Scientist: The target is an RNA-binding S4 domain-containing protein from Alphaproteobacteria: MRLDKWLWHARFFKTRSLATRYIEKSRCRIDGRVVDKAHATVAPGMVLTFALGPKVRVVRVVALGERRGPAPEARSLYEEIEPR

The starting nanobody, numbered sequentially along its chain, is: QVQLVESGGGLVQAGGSLRLSCAASGSLSSNYFVGWYRQAPGKQRELVAVIFSDGNTLYADSVEGRSTISSDNAKNTVYLQLSSLKPEDTAVYYCNALDFPGGSGRGVYAYWGQGTQVTVSS

Structure prediction before any mutation:
Amino acid sequence: MRLDKWLWHARFFKTRSLATRYIEKSRCRIDGRVVDKAHATVAPGMVLTFALGPKVRVVRVVALGERRGPAPEARSLYEEIEPR
Amino acid sequence: QVQLVESGGGLVQAGGSLRLSCAASGSLSSNYFVGWYRQAPGKQRELVAVIFSDGNTLYADSVEGRSTISSDNAKNTVYLQLSSLKPEDTAVYYCNALDFPGGSGRGVYAYWGQGTQVTVSS
């Protein structure tokens, strides 16, 4: 799935256009490597790093989702990286 | 495997500075990052800063301008310099390393230190 679409499905951005513009600023990473292409492929198990507002987010992709659903569904698409 | 040991915490006056150290034993791959987290009493753990194996960094807004994350590859150590400390910076600070030896999140290894206490008095 495209990175911009997944970020929108997971409700990190209100619109895909906002996600696209954020990615193009080279401020997002997949598995530790910088990504600047909004069409970069996202798959379950990948770790995303990005800054949103006051927080730096480190999340593991759990699922891609069939749609941009309500917030509880969106939260099920990822997990925060936390201590074992 | 990799072990992480934090040091450099302690009691400090408001406005003061501390340098936290995260020493790694073992071998990380060519693709990893080290993050510093903190957790204050009754609060959720928050990411403070990250340094990647390529030398790039990310900072949380709460510490931007008051912190510097850096690495000394010869010593396998990552530092977090904290300055202009405030009482709200009081927390246990943890370092964490994520290592991607296969270049994919499916092969990621996570390592955590034990934490080091930072206490900022007024």
């Amino acid at each position: 799935m495209r990175l911009d679409k997944w970020l929108w499905h997971a409700r990190f951005f209100k619109t895909r256009s906002l996600a696209t513009r954020y990615i193009e600023k080279s401020r997002c990473r997949i598995d530790g490597r910088v990504v600047d292409k909004a069409h970069a492929t996202v798959a379950p198990g990948m770790v995303l790093t990005f800054a949103l507002g006051p927080k730096v987010r480190v999340v593991r992709v759990v699922a891609l989702g069939e749609r941009r659903g309500p917030a509880p569904e969106a939260r099920s698409l990822y997990e925060e990286i936390e201590p074992r | 495997q990799v072990q992480l040991v934090e040091s450099g915490g302690g009691l400090v006056q408001a406005g003061g500075s501390l340098r936290l150290s995260c020493a790694a034993s073992g071998s990380l791959s060519s693709n990893y990052f080290v993050g510093w987290y903190r957790q204050a009493p009754g609060k959720q753990r928050e990411l403070v800063a990250v340094i990647f194996s390529d030398g790039n960094t990310l900072y949380a807004d709460s510490v931007e301008g008051r912190s510097t994350i850096s690495s000394d590859n010869a010593k396998n150590t990552v530092y977090l310099q904290l300055s202009s400390l405030k009482p709200e910076d009081t927390a246990v600070y943890y370092c964490n390393a994520l290592d991607f030896p296969g270049g994919s999140g499916r092969g990621v290894y996570a390592y955590w230190g034990q934490g080091t206490q930072v206490t900022v008095s007024s």

Colleague: All structures and binding effects here are computed predictions, not measurements.

Scientist: The first trial is G107N/A110L, at two CDR3 positions with no steady hold on the target. What is the predicted effect on binding?

Colleague: It is essentially unaltered, so the starting design remains the baseline. L110 reaches the target's I81 while N107 finds no lasting partner, and that extra packing brings no net gain.

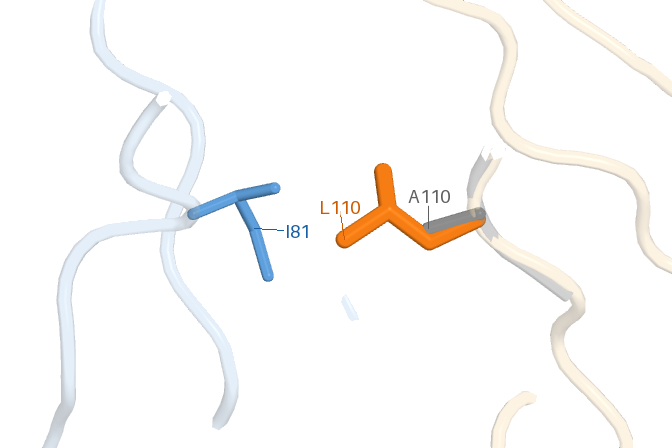
A110L beside the target's I81, with the old side chain gray, the new one orange and target residues blue. Throughout, dashed lines are the polar contacts of just the one model drawn; the description keeps to bonds found in a majority of the models.

Scientist: In CDR1, N31 hydrogen-bonds to the backbone of the target's D31 and rests against its R33. Would N31Y be expected to bind less well?

Colleague: No, about as well, and the baseline stays. Y31 makes no steady contact, and the pose shifts. The binder's Y32 picks up the target's G32 and T49, and its Y109 meets I81, while its L98 and F100 lose contacts. These changes may cancel out.

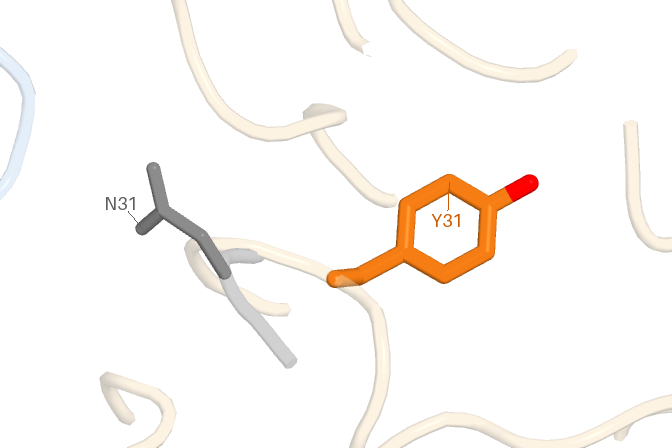
N31Y, with the old binder overlaid on the new pose and no target residue close enough to draw.

Scientist: Next is F33H/F52Q/G105N. F33 in CDR1 touches the target's V58, F52 in CDR2 covers its R29, G32 and T49, and the G105 backbone in CDR3 hydrogen-bonds to its D31. Is predicted affinity enhanced?

Colleague: No, greatly diminished, with no reliable binding pose. Making two phenylalanines polar probably sacrifices packing, though no single substitution can be blamed.

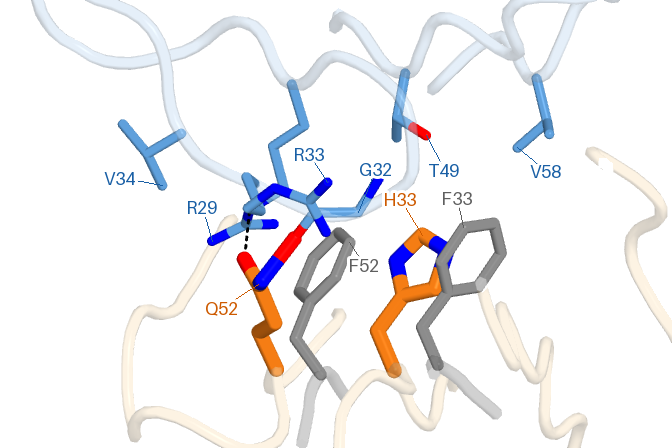
F52Q and F33H near the target's R29, G32, T49 and V58.

Scientist: F100 in CDR3 lies against the target's D31 and V47. How does F100H/G105Q, which also replaces that hydrogen-bonding glycine, affect modelled binding?

Colleague: It suffers badly, and the nanobody has no clear placement. Histidine may suit valine less well, or the loop may need glycine's flexibility.

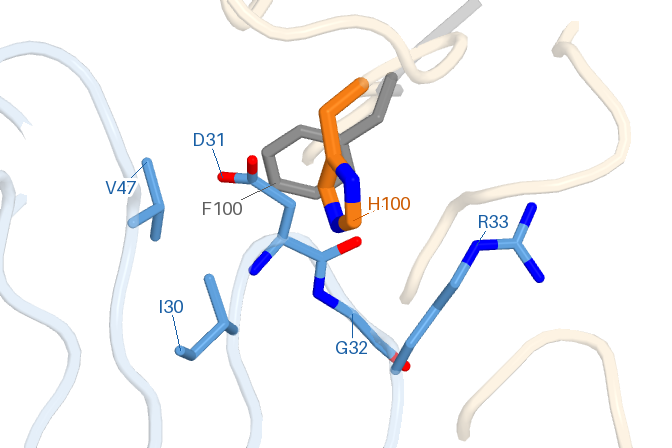
F100H overlaid on the earlier pose, near the target's D31 and V47.

Scientist: F52I/G103R changes the ring over the target's R29, G32 and T49, plus a CDR3 glycine that grazes its D31. Is weaker binding predicted?

Colleague: Yes, much weaker, with no dependable pose. Isoleucine is hydrophobic but lacks a flat face, which may matter here, although the bulky arginine could also be responsible.

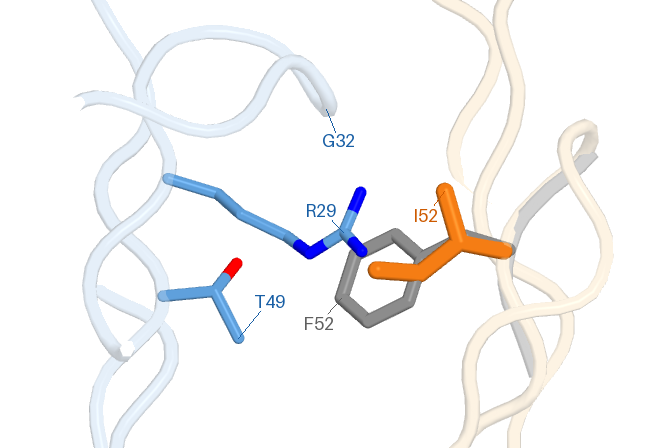
F52I overlaid on the earlier pose, near the target's R29, G32 and T49.

Scientist: F52Y alone adds just a hydroxyl to that ring. Does computed affinity rise?

Colleague: No, it falls, and the pose becomes uncertain. An aromatic ring is apparently not enough; the site may lack room or a partner for the hydroxyl.

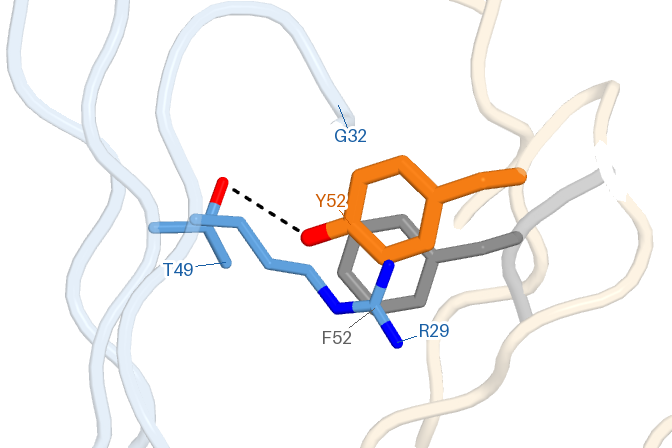
F52Y near the target's R29, G32 and T49.

Scientist: Now D54F/G103H/R106K. D54 in CDR2 forms a salt bridge with the target's R29. In CDR3, G103 brushes the target's D31 and R106 hydrogen-bonds to its P44 backbone. What happens to predicted binding?

Colleague: It drops sharply, and no convincing complex emerges. Phenylalanine cannot form the salt bridge, a plausible cost, but the other substitutions may contribute.

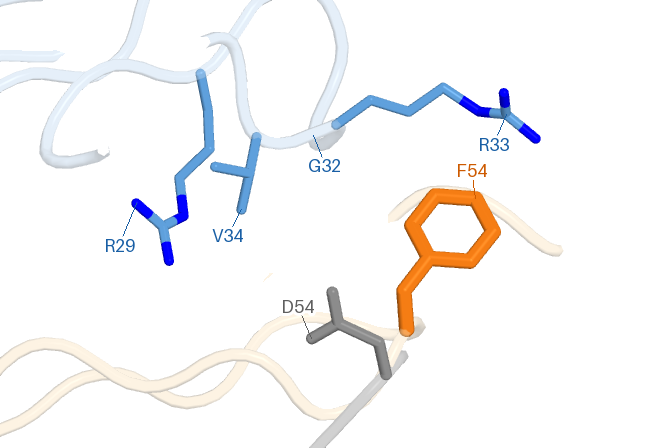
D54F near the target's R29, G32, R33 and V34.

Scientist: N31D puts a charge on the residue that touches the target's D31 and R33. Would it bind less well in the model?

Colleague: Yes, less well, with an unresolved pose. Tyrosine gives up the same contacts at no net cost, so I suspect repulsion between the new aspartate and the target's D31.

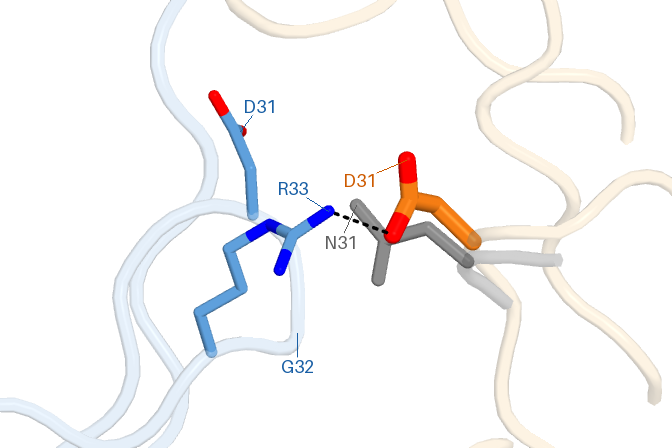
N31D near the target's D31, G32 and R33.

Scientist: D54N/Y59R/F100V alters the salt bridge to R29, a CDR2 tyrosine skimming the target's V56, and the ring on its D31 and V47. Is expected affinity higher?

Colleague: No, lower, and the docking is unclear. Losing the acid's charge or shrinking the ring could each explain it, and the arginine's part is unknown.

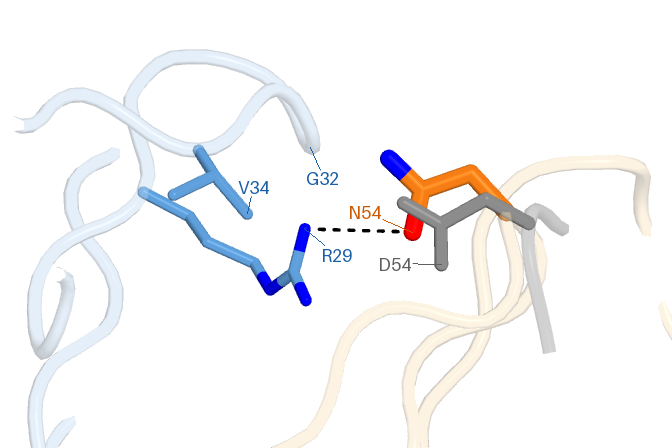
D54N near the target's R29, G32 and V34.

Scientist: What does F100N alone, replacing the ring on the target's D31 and V47, do to predicted binding?

Colleague: Binding suffers, and no trustworthy pose remains. With the histidine and valine variants also faring poorly, this suggests the patch favors a large nonpolar side chain.

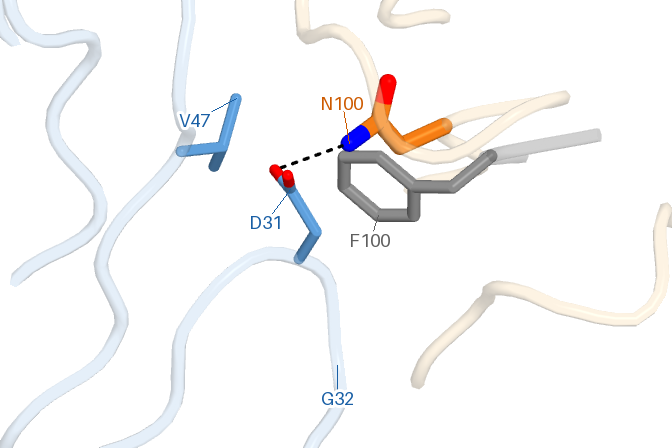
F100N near the target's D31, G32 and V47.

Scientist: S104T/A110I is in CDR3, where S104 only grazes the target's D31 and A110 has no steady partner. Would you expect weaker binding?

Colleague: No, it is predicted to bind better and becomes the baseline. T104 still just grazes D31, but I110 packs against the target's I81. The binder's framework W112 also gains I81 and a hydrogen bond to the target's E82 backbone. A snugger hydrophobic cluster may help, yet leucine reached I81 in a variant with no gain, so isoleucine cannot take sole credit.

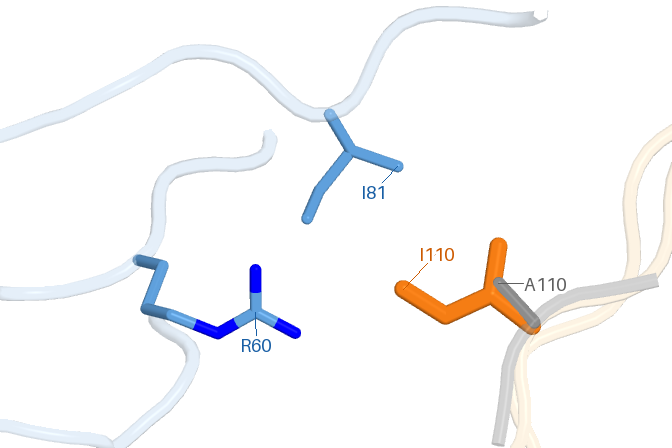
A110I near the target's R60 and I81.

Scientist: On that baseline comes N31Y/F33Q/V108L. N31 contacts the target's D31 and R33, F33 lies on its G32 and V58, and V108 in CDR3 brushes its R60. Is modelled affinity enhanced?

Colleague: Yes, enhanced, and all three carry forward. Y31 rests on the target's R33, Q33 hydrogen-bonds to its T49, and L108 reaches its V47. The binder's T104 gains the target's M46, while R106 loses its bond to P44. A polar partner for threonine and a longer hydrophobe for valine make chemical sense. N31Y alone was neutral earlier, so any benefit from it seems to depend on context.

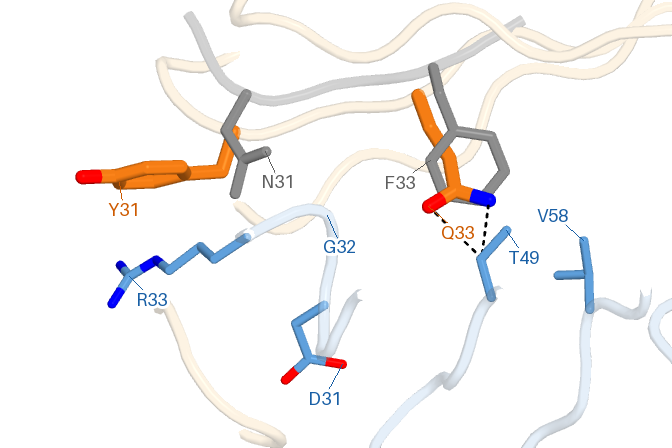
F33Q and N31Y near the target's D31, G32, R33, T49 and V58.

Scientist: F52 now sits on the target's R29 and T49, and L98 in CDR3 on its I81. How does F52Y/L98G change predicted binding?

Colleague: It suffers severely, leaving no credible pose. Tyrosine was already unfavorable alone, and removing the leucine side chain probably hollows out the cluster around I81.

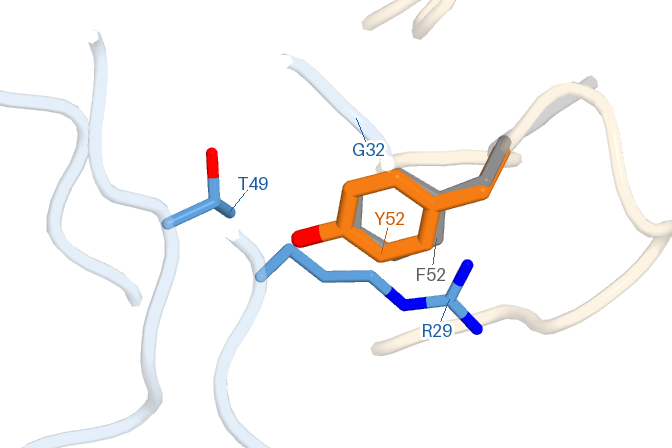
F52Y overlaid on the earlier pose, near the target's R29, G32 and T49.

Scientist: F52R/D54S/L108V changes both partners of the target's R29 and shortens the leucine on its V47. Is it expected to bind less well?

Colleague: Yes, far less well, without a settled pose. Removing the acid and placing a positive charge beside R29 could turn attraction into repulsion, and valine may fall short of V47.

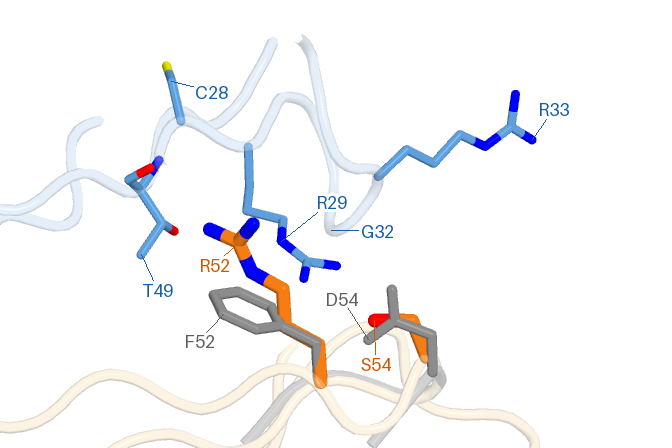
F52R and D54S overlaid on the earlier pose, near the target's R29, G32, R33 and T49.

Scientist: In Y31F/Y59K/T104G, the old residues lie on the target's R33, skim its V56 and touch its M46, respectively. Does predicted affinity improve?

Colleague: No, it declines steeply, and the placement is unreliable. Glycine gives up the side chain that meets M46 and may loosen CDR3, but the three effects cannot be separated.

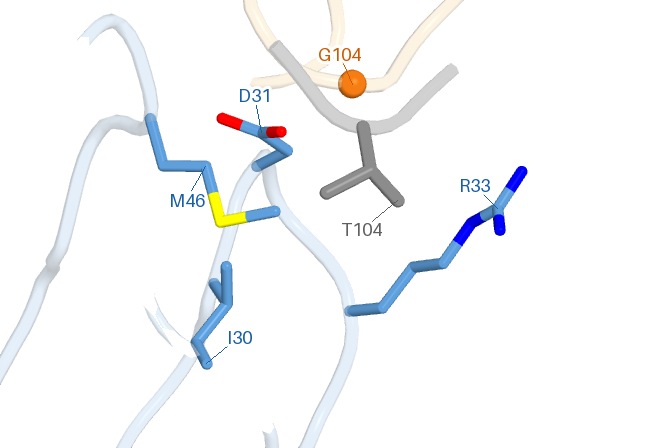
T104G near the target's I30, D31, R33 and M46.

Scientist: D54N alone keeps the shape of R29's salt-bridge partner but removes its charge. What is the computed effect?

Colleague: Binding weakens. N54 has no steady contact. The binder's G103 and G105 gain backbone hydrogen bonds to the target's R33 and R60, but F100, T104 and L108 lose packing on its G32, M46 and V47. The charge seems to help anchor the wider interface.

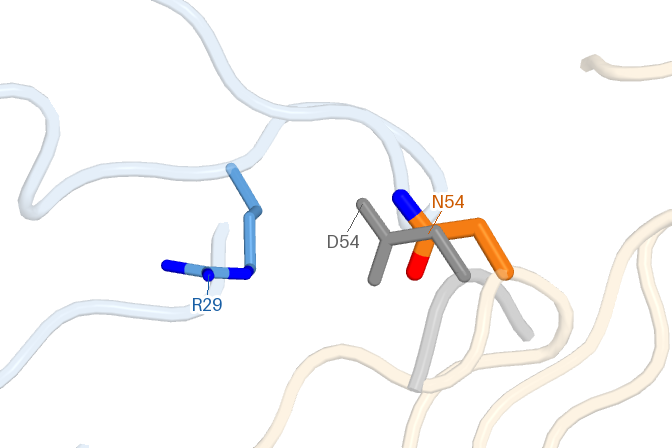
D54N beside the target's R29.

Scientist: F52N/G105Q/L108I replaces the ring on the target's R29 and T49, the glycine bonded to its D31, and the leucine on its V47. Would modelled binding be weaker?

Colleague: Yes, by a wide margin, with no well-defined pose. Losing the ring is a likely cause. Every variant replacing G105 also does badly, though always with other substitutions.

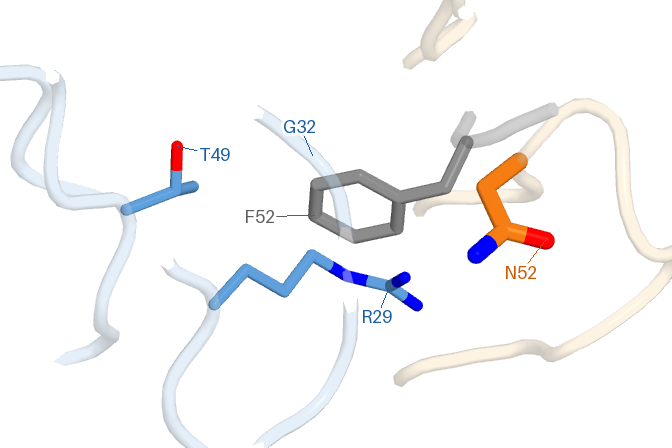
F52N near the target's R29, G32 and T49.

Scientist: F52E alone swaps the ring on the target's R29 and T49 for an acid. Is predicted affinity enhanced?

Colleague: No, greatly diminished, and the pose is in doubt. Glutamate could in principle pair with arginine, but D54 already does that, and this position appears to need nonpolar packing.

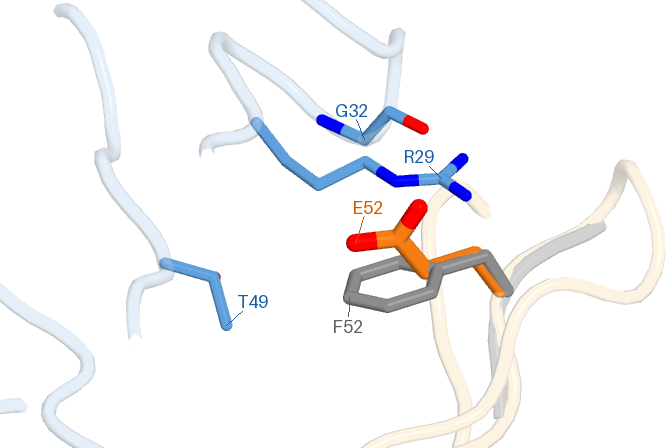
F52E overlaid on the earlier pose, near the target's R29, G32 and T49.

Scientist: L28 in CDR1 has no steady contact with the target. What does L28F do to predicted binding?

Colleague: Binding improves, and this becomes the baseline. F28 has no steady target contact either, so the contacts do not explain the gain.

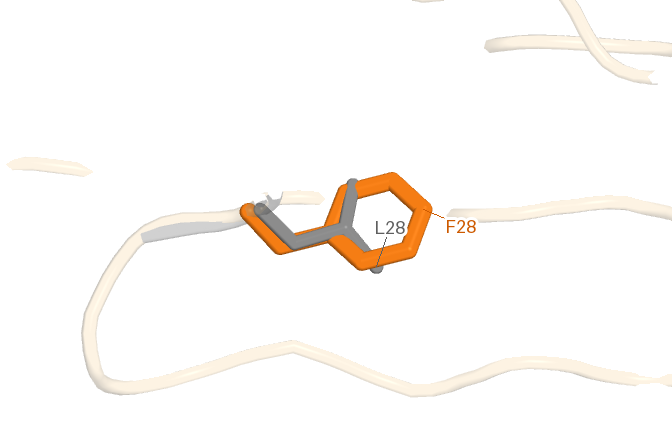
L28F, with no target residue close enough to draw.

Scientist: Which design comes out best overall?

Colleague: The one carrying L28F/N31Y/F33Q/S104T/V108L/A110I, predicted to bind far better than the start, with a confidently modelled interface: QVQLVESGGGLVQAGGSLRLSCAASGSFSSYYQVGWYRQAPGKQRELVAVIFSDGNTLYADSVEGRSTISSDNAKNTVYLQLSSLKPEDTAVYYCNALDFPGGTGRGLYIYWGQGTQVTVSS

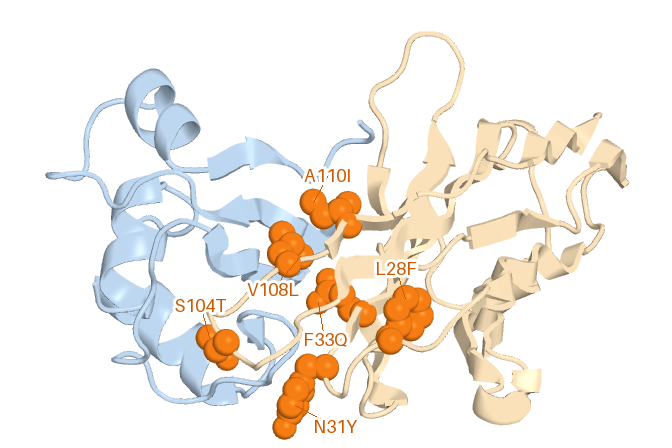
The final complex, with the target pale blue, the binder pale orange and side chains that differ from the start as orange spheres.

Scientist: So what does this target want from a binder?

Colleague: The predictions favor an unmodified phenyl ring at binder position 52 against the target's R29 and T49, an acid at 54 to pair with R29, and a large hydrophobe at 100 against D31, G32 and V47. Single substitutions support each of these.

From combined substitutions, they also favor nonpolar L98 and I110 joining W112 around the target's I81, L108 on its V47, T104 on its M46, a hydrogen-bonding Q33 at its T49, Y31 on its R33, and probably glycine at 105. Phenylalanine is preferred to leucine at 28, for unclear reasons. The binder's L47 and L58 on the target's V56, D61 on P54 and R45 on P83 complete the interface but are untested.

The predictions argue against polar or charged groups at binder position 52, even tyrosine's hydroxyl, and against neutralizing 54, putting a small polar residue at 100, or placing an acid at 31 beside the target's D31.